# Substitutions in a nanobody against an Acinetobacter DUF6984 family protein

The target was a DUF6984 family protein from Acinetobacter: MRKLTEQEIYIINKLIGQSNLPVSLPEPLNDLYCEAVDDGGMGSIRVLYEDSNKDILLKAGDIQINYQDVDNTPVNITFLIDENFNFRELDVFKADFSPLCQPWDINNIISILPIKIILSL

The starting nanobody, numbered sequentially rather than by an antibody scheme, was: QVQLQESGGGLVQPGGSLRLSCAASGFTILNNDMSWVRQAPGEGREWVSSIRDGPGITYYADSVKGRFTIARDNVKNTLYLLMDSLKSDDTAVYYCARREKGSPLHSWGQGTQVTVSS

Predicted structure:
Amino acid sequence: MRKLTEQEIYIINKLIGQSNLPVSLPEPLNDLYCEAVDDGGMGSIRVLYEDSNKDILLKAGDIQINYQDVDNTPVNITFLIDENFNFRELDVFKADFSPLCQPWDINNIISILPIKIILSL
Amino acid sequence: QVQLQESGGGLVQPGGSLRLSCAASGFTILNNDMSWVRQAPGEGREWVSSIRDGPGITYYADSVKGRFTIARDNVKNTLYLLMDSLKSDDTAVYYCARREKGSPLHSWGQGTQVTVSS
């Protein structure tokens, strides 16, 4: 486990700040611990809460960040929440499934846009 | 239990069209990030196209933009790659791939051969 980086905090704040959902996250973010999600090094992270041994159903957030890695591969950054709207994961998808080539460079963010969330009926 | 089964490859002339299919079982394509990847003889794997879970944002490699279209049919639980204006450089085995969130494992199909030759 490790603390969030400044770049990860920036990204999380951008996602939450544009969200229309009542997303909750313990503050200050500098004190939070996280772990890398074992997703092949795409950059996904899980925020660690003290109550961590329950099976938790994760739902998609409502904001996406479009990012371009230095190898010119598109990267899409979203977030996952639990049923109580606690922020659980930074969910990162690199389009070719390869690892991120370098740590986050916030200057490589292309856009921040809402996602149309299709609710299961 | 998870299976990906590609089909629709074949021999086609330059400028021709093909539609590849990837039938999925054991998971729902709508809820997973999906990709097409190809491998020409003697070369590494080359990413072709991806579609994100949920809203279905699509991505294309520069080499195929404007010629290939990724699509999905959630009723048939099938991923497609519609290939137009095929070139000899498109000759490869095409694989369908799935990324499961929160998992280190990616699922791959067996591949389908596409050969573009005059």
């Amino acid at each position: 486990m490790r603390k969030l980086t400044e770049q990860e905090i920036y990204i999380i704040n951008k996602l939450i700040g544009q969200s229309n959902l009542p997303v909750s996250l313990p503050e200050p973010l500098n004190d939070l611990y996280c772990e890398a999600v074992d997703d092949g090094g795409m950059g996904s992270i899980r925020v660690l809460y003290e109550d961590s041994n329950k099976d938790i159903l994760l739902k998609a957030g409502d904001i996406q960040i479009n990012y371009q890695d230095v190898d010119n591969t598109p990267v899409n950054i979203t977030f996952l929440i639990d049923e109580n709207f606690n922020f659980r994961e930074l969910d990162v998808f690199k389009a070719d499934f390869s690892p991120l080539c370098q740590p986050w460079d916030i200057n490589n963010i292309i856009s921040i846009l809402p996602i149309k969330i299709i609710l299961s009926l | 239990q998870v299976q990906l089964q590609e089909s629709g490859g074949g021999l086609v002339q330059p400028g021709g069209s093909l539609r590849l299919s990837c039938a999925a079982s054991g998971f729902t394509i709508l809820n997973n990030d999906m990709s097409w990847v190809r491998q020409a003889p003697g070369e590494g794997r080359e990413w072709v196209s991806s579609i994100r879970d949920g809203p279905g944002i699509t991505y294309y490699a520069d080499s195929v933009k404007g010629r290939f279209t990724i699509a999905r049919d959630n009723v048939k639980n099938t991923l497609y790659l519609l290939m137009d204006s095929l070139k000899s450089d498109d000759t490869a085995v095409y694989y369908c791939a799935r990324r499961e969130k929160g998992s280190p494992l990616h699922s791959w199909g067996q591949g389908t051969q596409v050969t573009v030759s005059s």

All structures and binding effects described here were computed, not measured in experiments.

## Ser103Thr

Ser103Thr probably made no difference to predicted binding. In the binder's CDR3, Ser103 had only grazed Asp38 and Asp39 in a target loop, whereas Thr103 formed a hydrogen bond with Asp38. That bond joined the two backbones, so it made no direct use of threonine's extra methyl group. The starting design remained the incumbent, the best design so far.

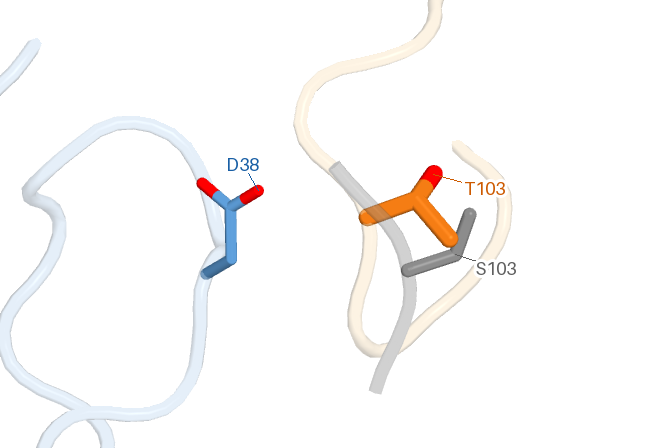
Ser103Thr beside target Asp38, with the old side chain in gray, the new one in orange and the target in blue. In every panel, a dashed line is a polar contact in that particular model; the description keeps to bonds found in a majority of the models.

## Lys101Arg

Under Lys101Arg, the predicted affinity moved upward. Lys101 in CDR3 had packed against Asp91 on a target strand and formed a salt bridge with it, while Arg101 only brushed target Leu80 and Asp91 in this model. Elsewhere, binder Asp33 and Tyr59 gained packing against target Phe97 and Phe93, respectively, but binder Ser35 and Arg99 lost hydrogen bonds to the target backbone. These mixed changes did not readily explain the gain. The variant became the incumbent.

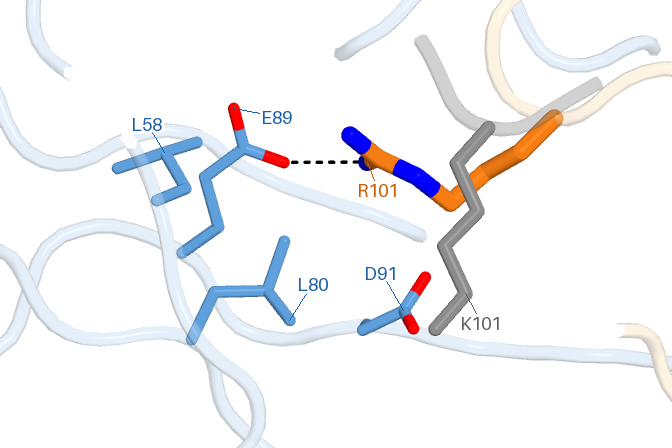
Lys101Arg with target Leu58, Leu80, Glu89 and Asp91.

## Arg52His

The takeaway for Arg52His was that modelled binding deteriorated. From CDR2, Arg52 had engaged the target's strands through a hydrogen bond to Asn76, a salt bridge with Asp91 and packing against Phe93. His52 still met Phe93 and hydrogen-bonded to Asp91, but lost the salt bridge and the link to Asn76. The shorter, mostly neutral histidine presumably lacked the reach and charge to serve all three partners. Arg52 was retained.

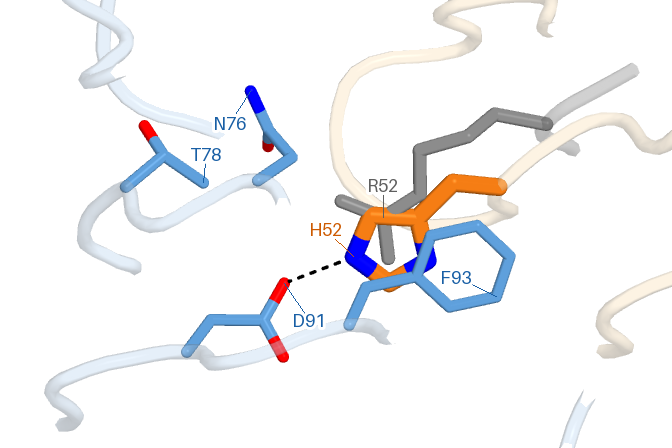
Arg52His among target Asn76, Thr78, Asp91 and Phe93.

## Arg99Leu

Predicted binding after Arg99Leu was worse than that of the incumbent. Arg99 in CDR3 had rested against target Met42 and Phe97 while hydrogen-bonding to the backbone of target Asp39. Leucine kept that packing and added target Phe93, but gave up the hydrogen bond. At target Asp38, binder Gly102 gained a backbone hydrogen bond and binder Pro104 lost its packing. A purely hydrophobic side chain seemed less suited to a site bordered by acidic residues, and Arg99 stayed.

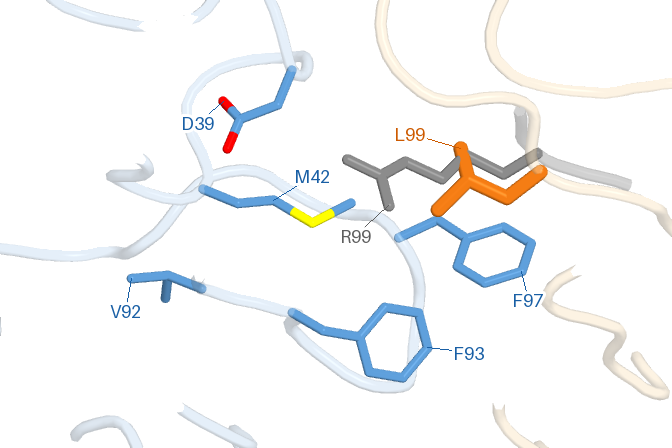
Arg99Leu with target Asp39, Met42, Val92, Phe93 and Phe97.

## Ser50Leu

The binder was changed by Ser50Leu, and what followed was a severe impairment of predicted binding. Ser50 in CDR2 had nestled against target Phe93 and Ala95, hydrogen-bonding to the Ala95 backbone. The leucine variant could not be placed reliably on the target, so its contacts were unknown. Leucine may have forfeited the hydrogen bond without fitting well enough to compensate. The incumbent was kept.

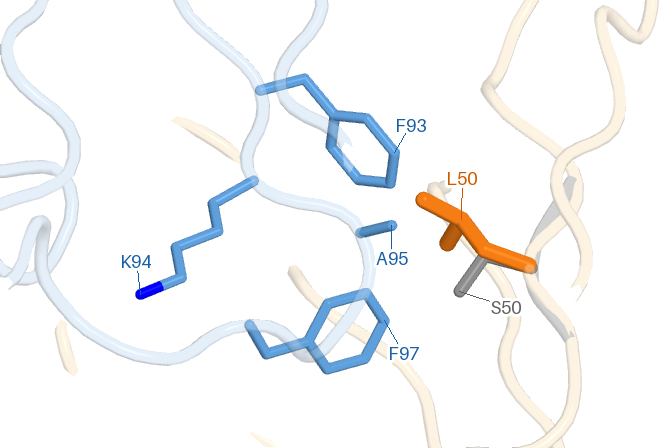
Ser50Leu laid onto the earlier design's pose, near target Phe93, Lys94, Ala95 and Phe97.

## His106Ile

His106Ile was expected to improve binding. Both side chains at this CDR3 position packed against Phe97 in a target loop, so the partner stayed the same while the chemistry changed. The branched, nonpolar isoleucine plausibly matched the phenyl ring better than the polar imidazole had. The variant became the incumbent, carrying His106Ile forward together with Lys101Arg.

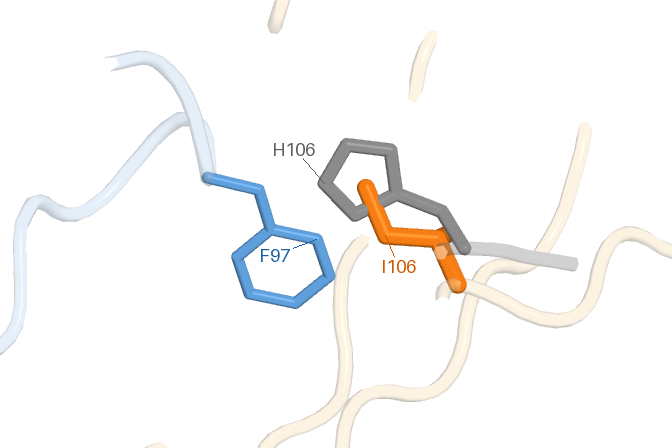
His106Ile next to target Phe97.

## Arg101Gly

According to the prediction, Arg101Gly probably impaired binding severely. In the incumbent's model, binder Arg101 packed against target Asp91 and formed a salt bridge with it, whereas glycine made no lasting contact with the target. New contacts from binder Ser50 to target Ala95 and from binder Arg99 to the target Phe97 backbone did not compensate. Removing a charged partner for Asp91 was the likely cost, perhaps compounded by a more flexible CDR3. Arg101 was retained.

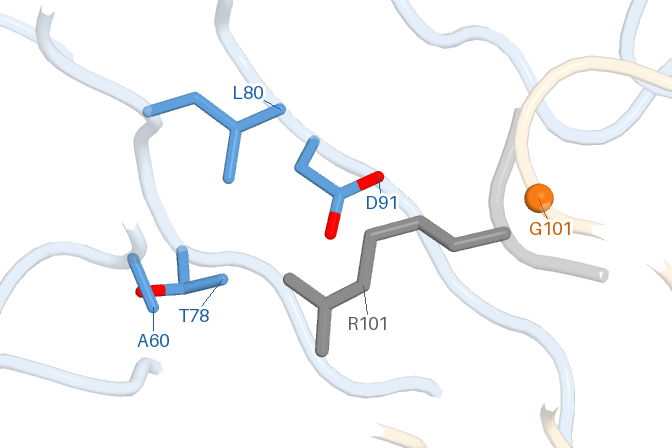
Arg101Gly with target Ala60, Thr78, Leu80 and Asp91.

## Ser50Gly

Under Ser50Gly, the computed affinity moved sharply downward. The binder's serine had hydrogen-bonded to the backbone of target Ala95. Glycine held no persistent contact, and the nanobody shifted on the target. Small as it was, the serine side chain appeared to help set the binder's position, and glycine offered nothing in its place. The incumbent stood.

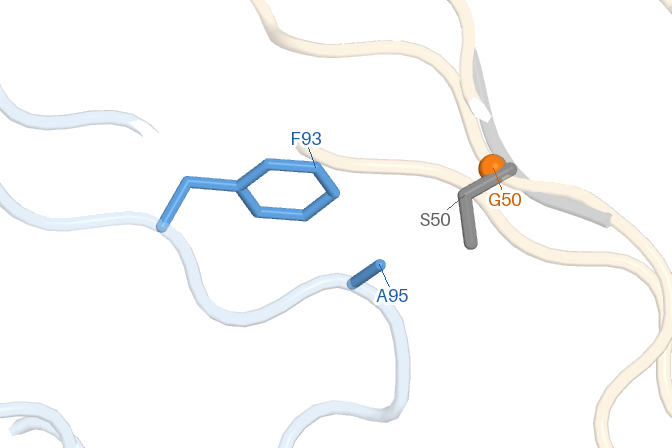
Ser50Gly beside target Phe93 and Ala95.

## Arg98Met

For Arg98Met, the takeaway was that predicted binding deteriorated greatly. Both side chains at this CDR3 position only skimmed target Phe97, so direct contact did not explain the result. Elsewhere, binder Asp33, Tyr59 and Arg101 lost packing against target Phe97, Ala95 and Asp91, respectively, although binder Ser35 gained a hydrogen bond to the Ala95 backbone. Such scattered losses suggested that Arg98 supported the shape of the binding loops. It was kept.

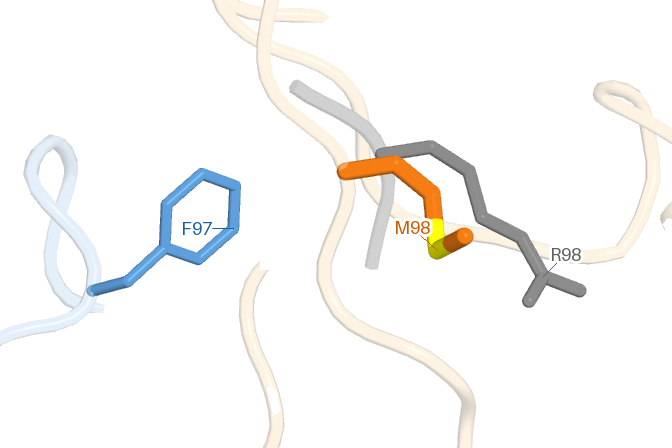
Arg98Met near target Phe97.

## Arg101Lys

Modelled binding after Arg101Lys was worse than that of the incumbent. Returning this CDR3 position to lysine preserved the salt bridge with target Asp91 but lost the packing against it. Binder Ser35, Arg99 and Ser103 gained hydrogen bonds to the target backbone without making up the difference. Positive charge thus seemed to be only part of the requirement, with arginine's broad guanidinium group perhaps fitting the site more fully. Arg101 remained.

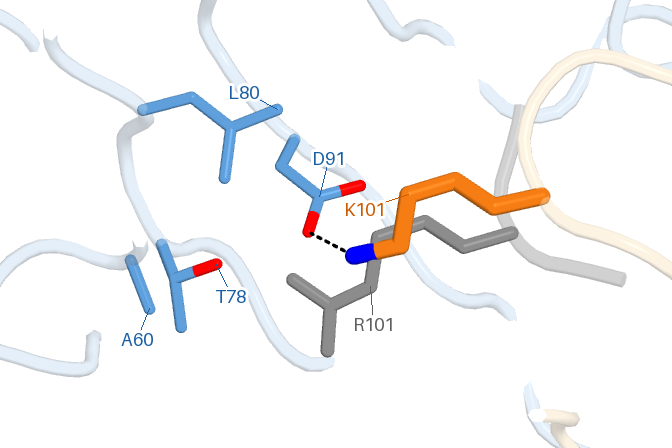
Arg101Lys among target Ala60, Thr78, Leu80 and Asp91.

## Ile106Phe

The binder was changed by Ile106Phe, and the predicted consequence was impaired binding. Phenylalanine lay against target Phe97, as isoleucine had, and binder Ser50 gained packing against target Ala95. The contacts alone did not account for the decline. Since histidine had also ranked below isoleucine, the site may have preferred a compact aliphatic group to a flat ring. Ile106 was retained.

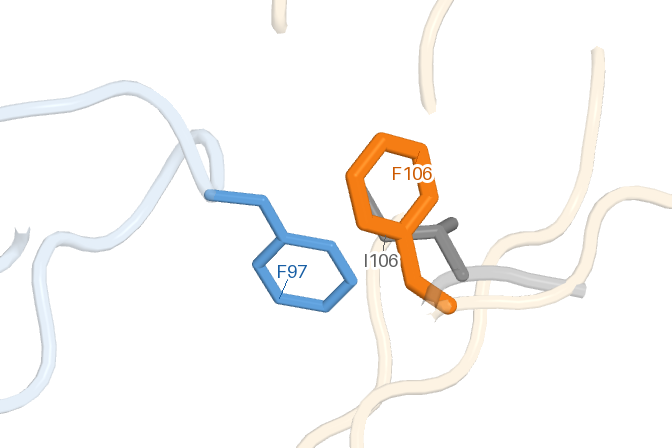
Ile106Phe next to target Phe97.

## Ser50Tyr

Ser50Tyr was expected to leave binding about as it was. Tyrosine exchanged serine's hydrogen bond to the target Ala95 backbone for packing against target Asn76, Phe93 and Ala95, and binder Ile57 and Arg99 also gained packing. Against this, binder Trp47 lost its hydrogen bond to Ala95 and its contact with target Asp96, and binder Asp33 parted from target Phe97. The gains apparently balanced the losses, so bulk alone could not explain the leucine result. The incumbent kept Ser50.

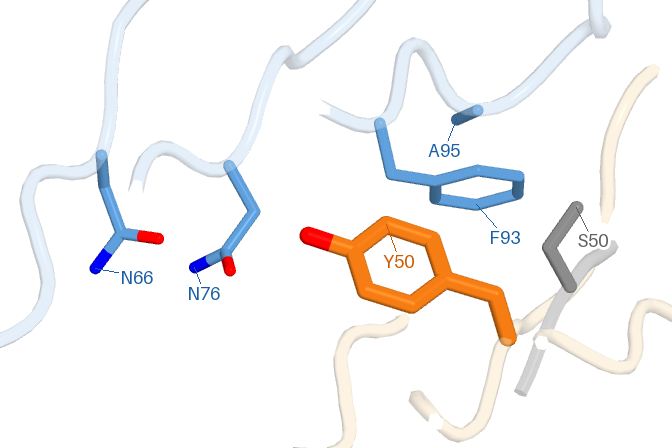
Ser50Tyr with target Asn66, Asn76, Phe93 and Ala95.

## Pro55Thr/Gly56Asp

Pro55Thr/Gly56Asp probably improved binding, as modelled. In CDR2, Thr55 packed against target Ile115 just as proline had, and neither Gly56 nor Asp56 held a stable contact. The gains lay nearby: binder Gly54 formed a main-chain hydrogen bond with target Ile118, binder Arg52 bonded to the target Asn76 backbone, and binder Ser50 packed against target Ala95. Replacing a rigid proline and a flexible glycine may have let the loop settle differently, though neither substitution could be credited alone. Both passed into the new incumbent.

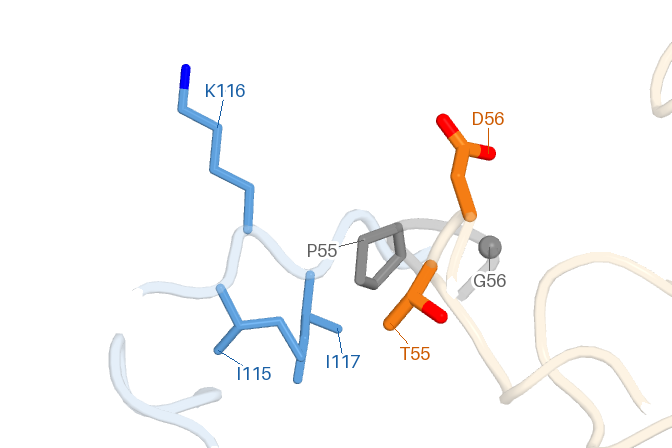
Pro55Thr/Gly56Asp alongside target Ile115, Lys116 and Ile117.

## Arg99Tyr

Under Arg99Tyr, the predicted affinity fell steeply. Tyrosine preserved arginine's packing against target Met42 and Phe97, and it also packed against target Asp39 and hydrogen-bonded to its backbone. Binder Ile57 and Ser103 gained contacts as well. However, binder Asp33 and Thr55 lost packing against target Phe97 and Ile115, respectively, and binder Arg52 lost its bond to the target Asn76 backbone. As with leucine, removing a positive charge near an acidic loop may have been costly, and the rigid ring may have disturbed the wider fit. Arg99 stayed.

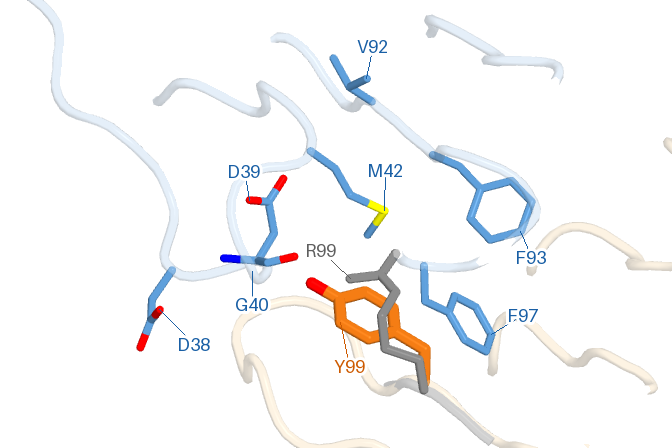
Arg99Tyr among target Asp38, Asp39, Met42, Phe93 and Phe97.

## Tyr59Asn/Arg99Leu

The takeaway for Tyr59Asn/Arg99Leu was that computed binding deteriorated. In CDR2, Asn59 kept tyrosine's contacts with target Pro74, Ala95 and Asn76 but no longer reached Phe93. In CDR3, Leu99 held on to target Phe97 but lost Met42. Binder Arg52 also lost its hydrogen bonding to Asn76. Because Arg99Leu had already ranked lower on its own in an earlier background, the effect of Tyr59Asn remained uncertain. Neither was carried forward.

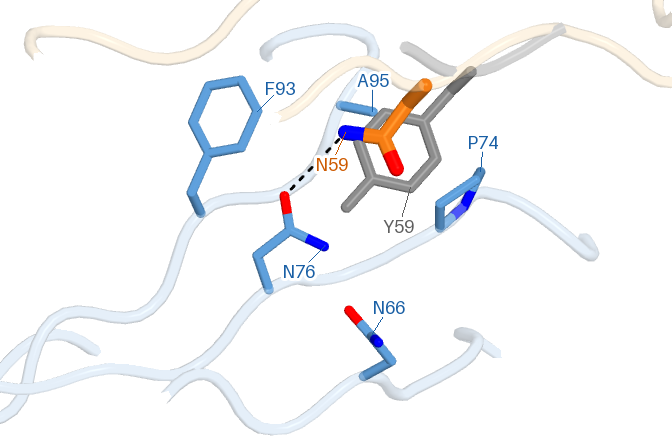
Tyr59Asn with target Asn66, Pro74, Asn76, Phe93 and Ala95.

## Pro104Tyr

Pro104Tyr was expected to weaken binding. Pro104 in CDR3 had leaned on target Asp38, whereas tyrosine spread across target Val37, Asp39, Ser44 and Asp91 and hydrogen-bonded to Glu89. Binder Arg99 gained a salt bridge with Asp91, but binder Arg101 lost its packing there, and binder Asp33 came close to the same negative charge. This repulsion, or the loss of proline's restraint on the loop, may have outweighed the broader contact. The incumbent stood.

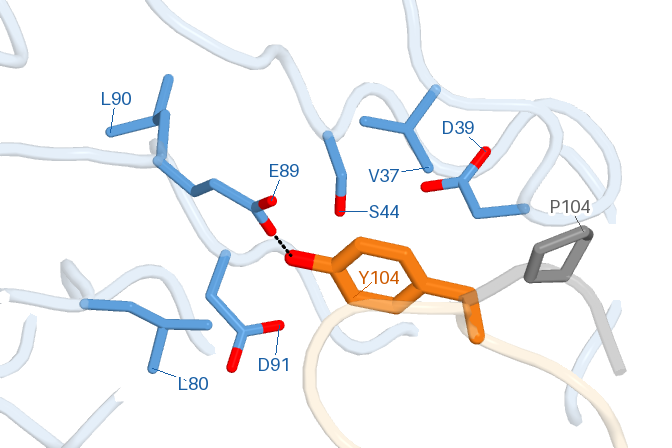
Pro104Tyr with the old binder laid onto the new pose, near target Val37, Asp39, Ser44, Glu89 and Asp91.

## Pro55Thr/Gly56Asp/Lys101Arg/His106Ile

The best design of the series carried Pro55Thr/Gly56Asp/Lys101Arg/His106Ile. Its predicted binding was far better than that of the starting nanobody, and its interface was modelled with confidence.

Its sequence was: QVQLQESGGGLVQPGGSLRLSCAASGFTILNNDMSWVRQAPGEGREWVSSIRDGTDITYYADSVKGRFTIARDNVKNTLYLLMDSLKSDDTAVYYCARRERGSPLISWGQGTQVTVSS

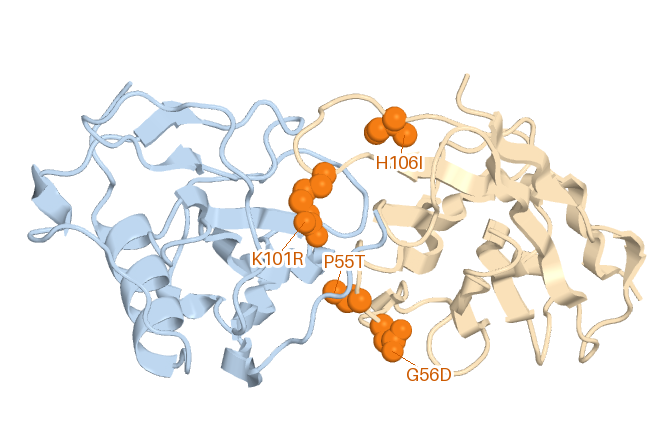
The whole final complex, with the target in pale blue, the binder in pale orange and the side chains that differ from the start as orange spheres.

## What the predictions favored against this target

The predictions favored arginines at binder positions 52 and 101, both paired with target Asp91, and at position 99, against target Met42 and Phe97 near an acidic loop. They also favored covering the target's nonpolar surface, with binder Ile106 on Phe97 and binder Trp47 and Tyr59 over Pro74 and Ala95, although Trp47 was never varied and Tyr59 never varied alone. Binder position 50 was served about equally by a hydrogen-bonding serine or a broadly packing tyrosine. In CDR2, Thr55 and Asp56 were preferred as a pair.

The binder changes to avoid were leucine or glycine at 50, histidine at 52, leucine or tyrosine at 99, glycine or lysine at 101, tyrosine at 104, and histidine or phenylalanine at 106. The predictions also strongly favored keeping binder Arg98 over methionine, despite its marginal contact with the target.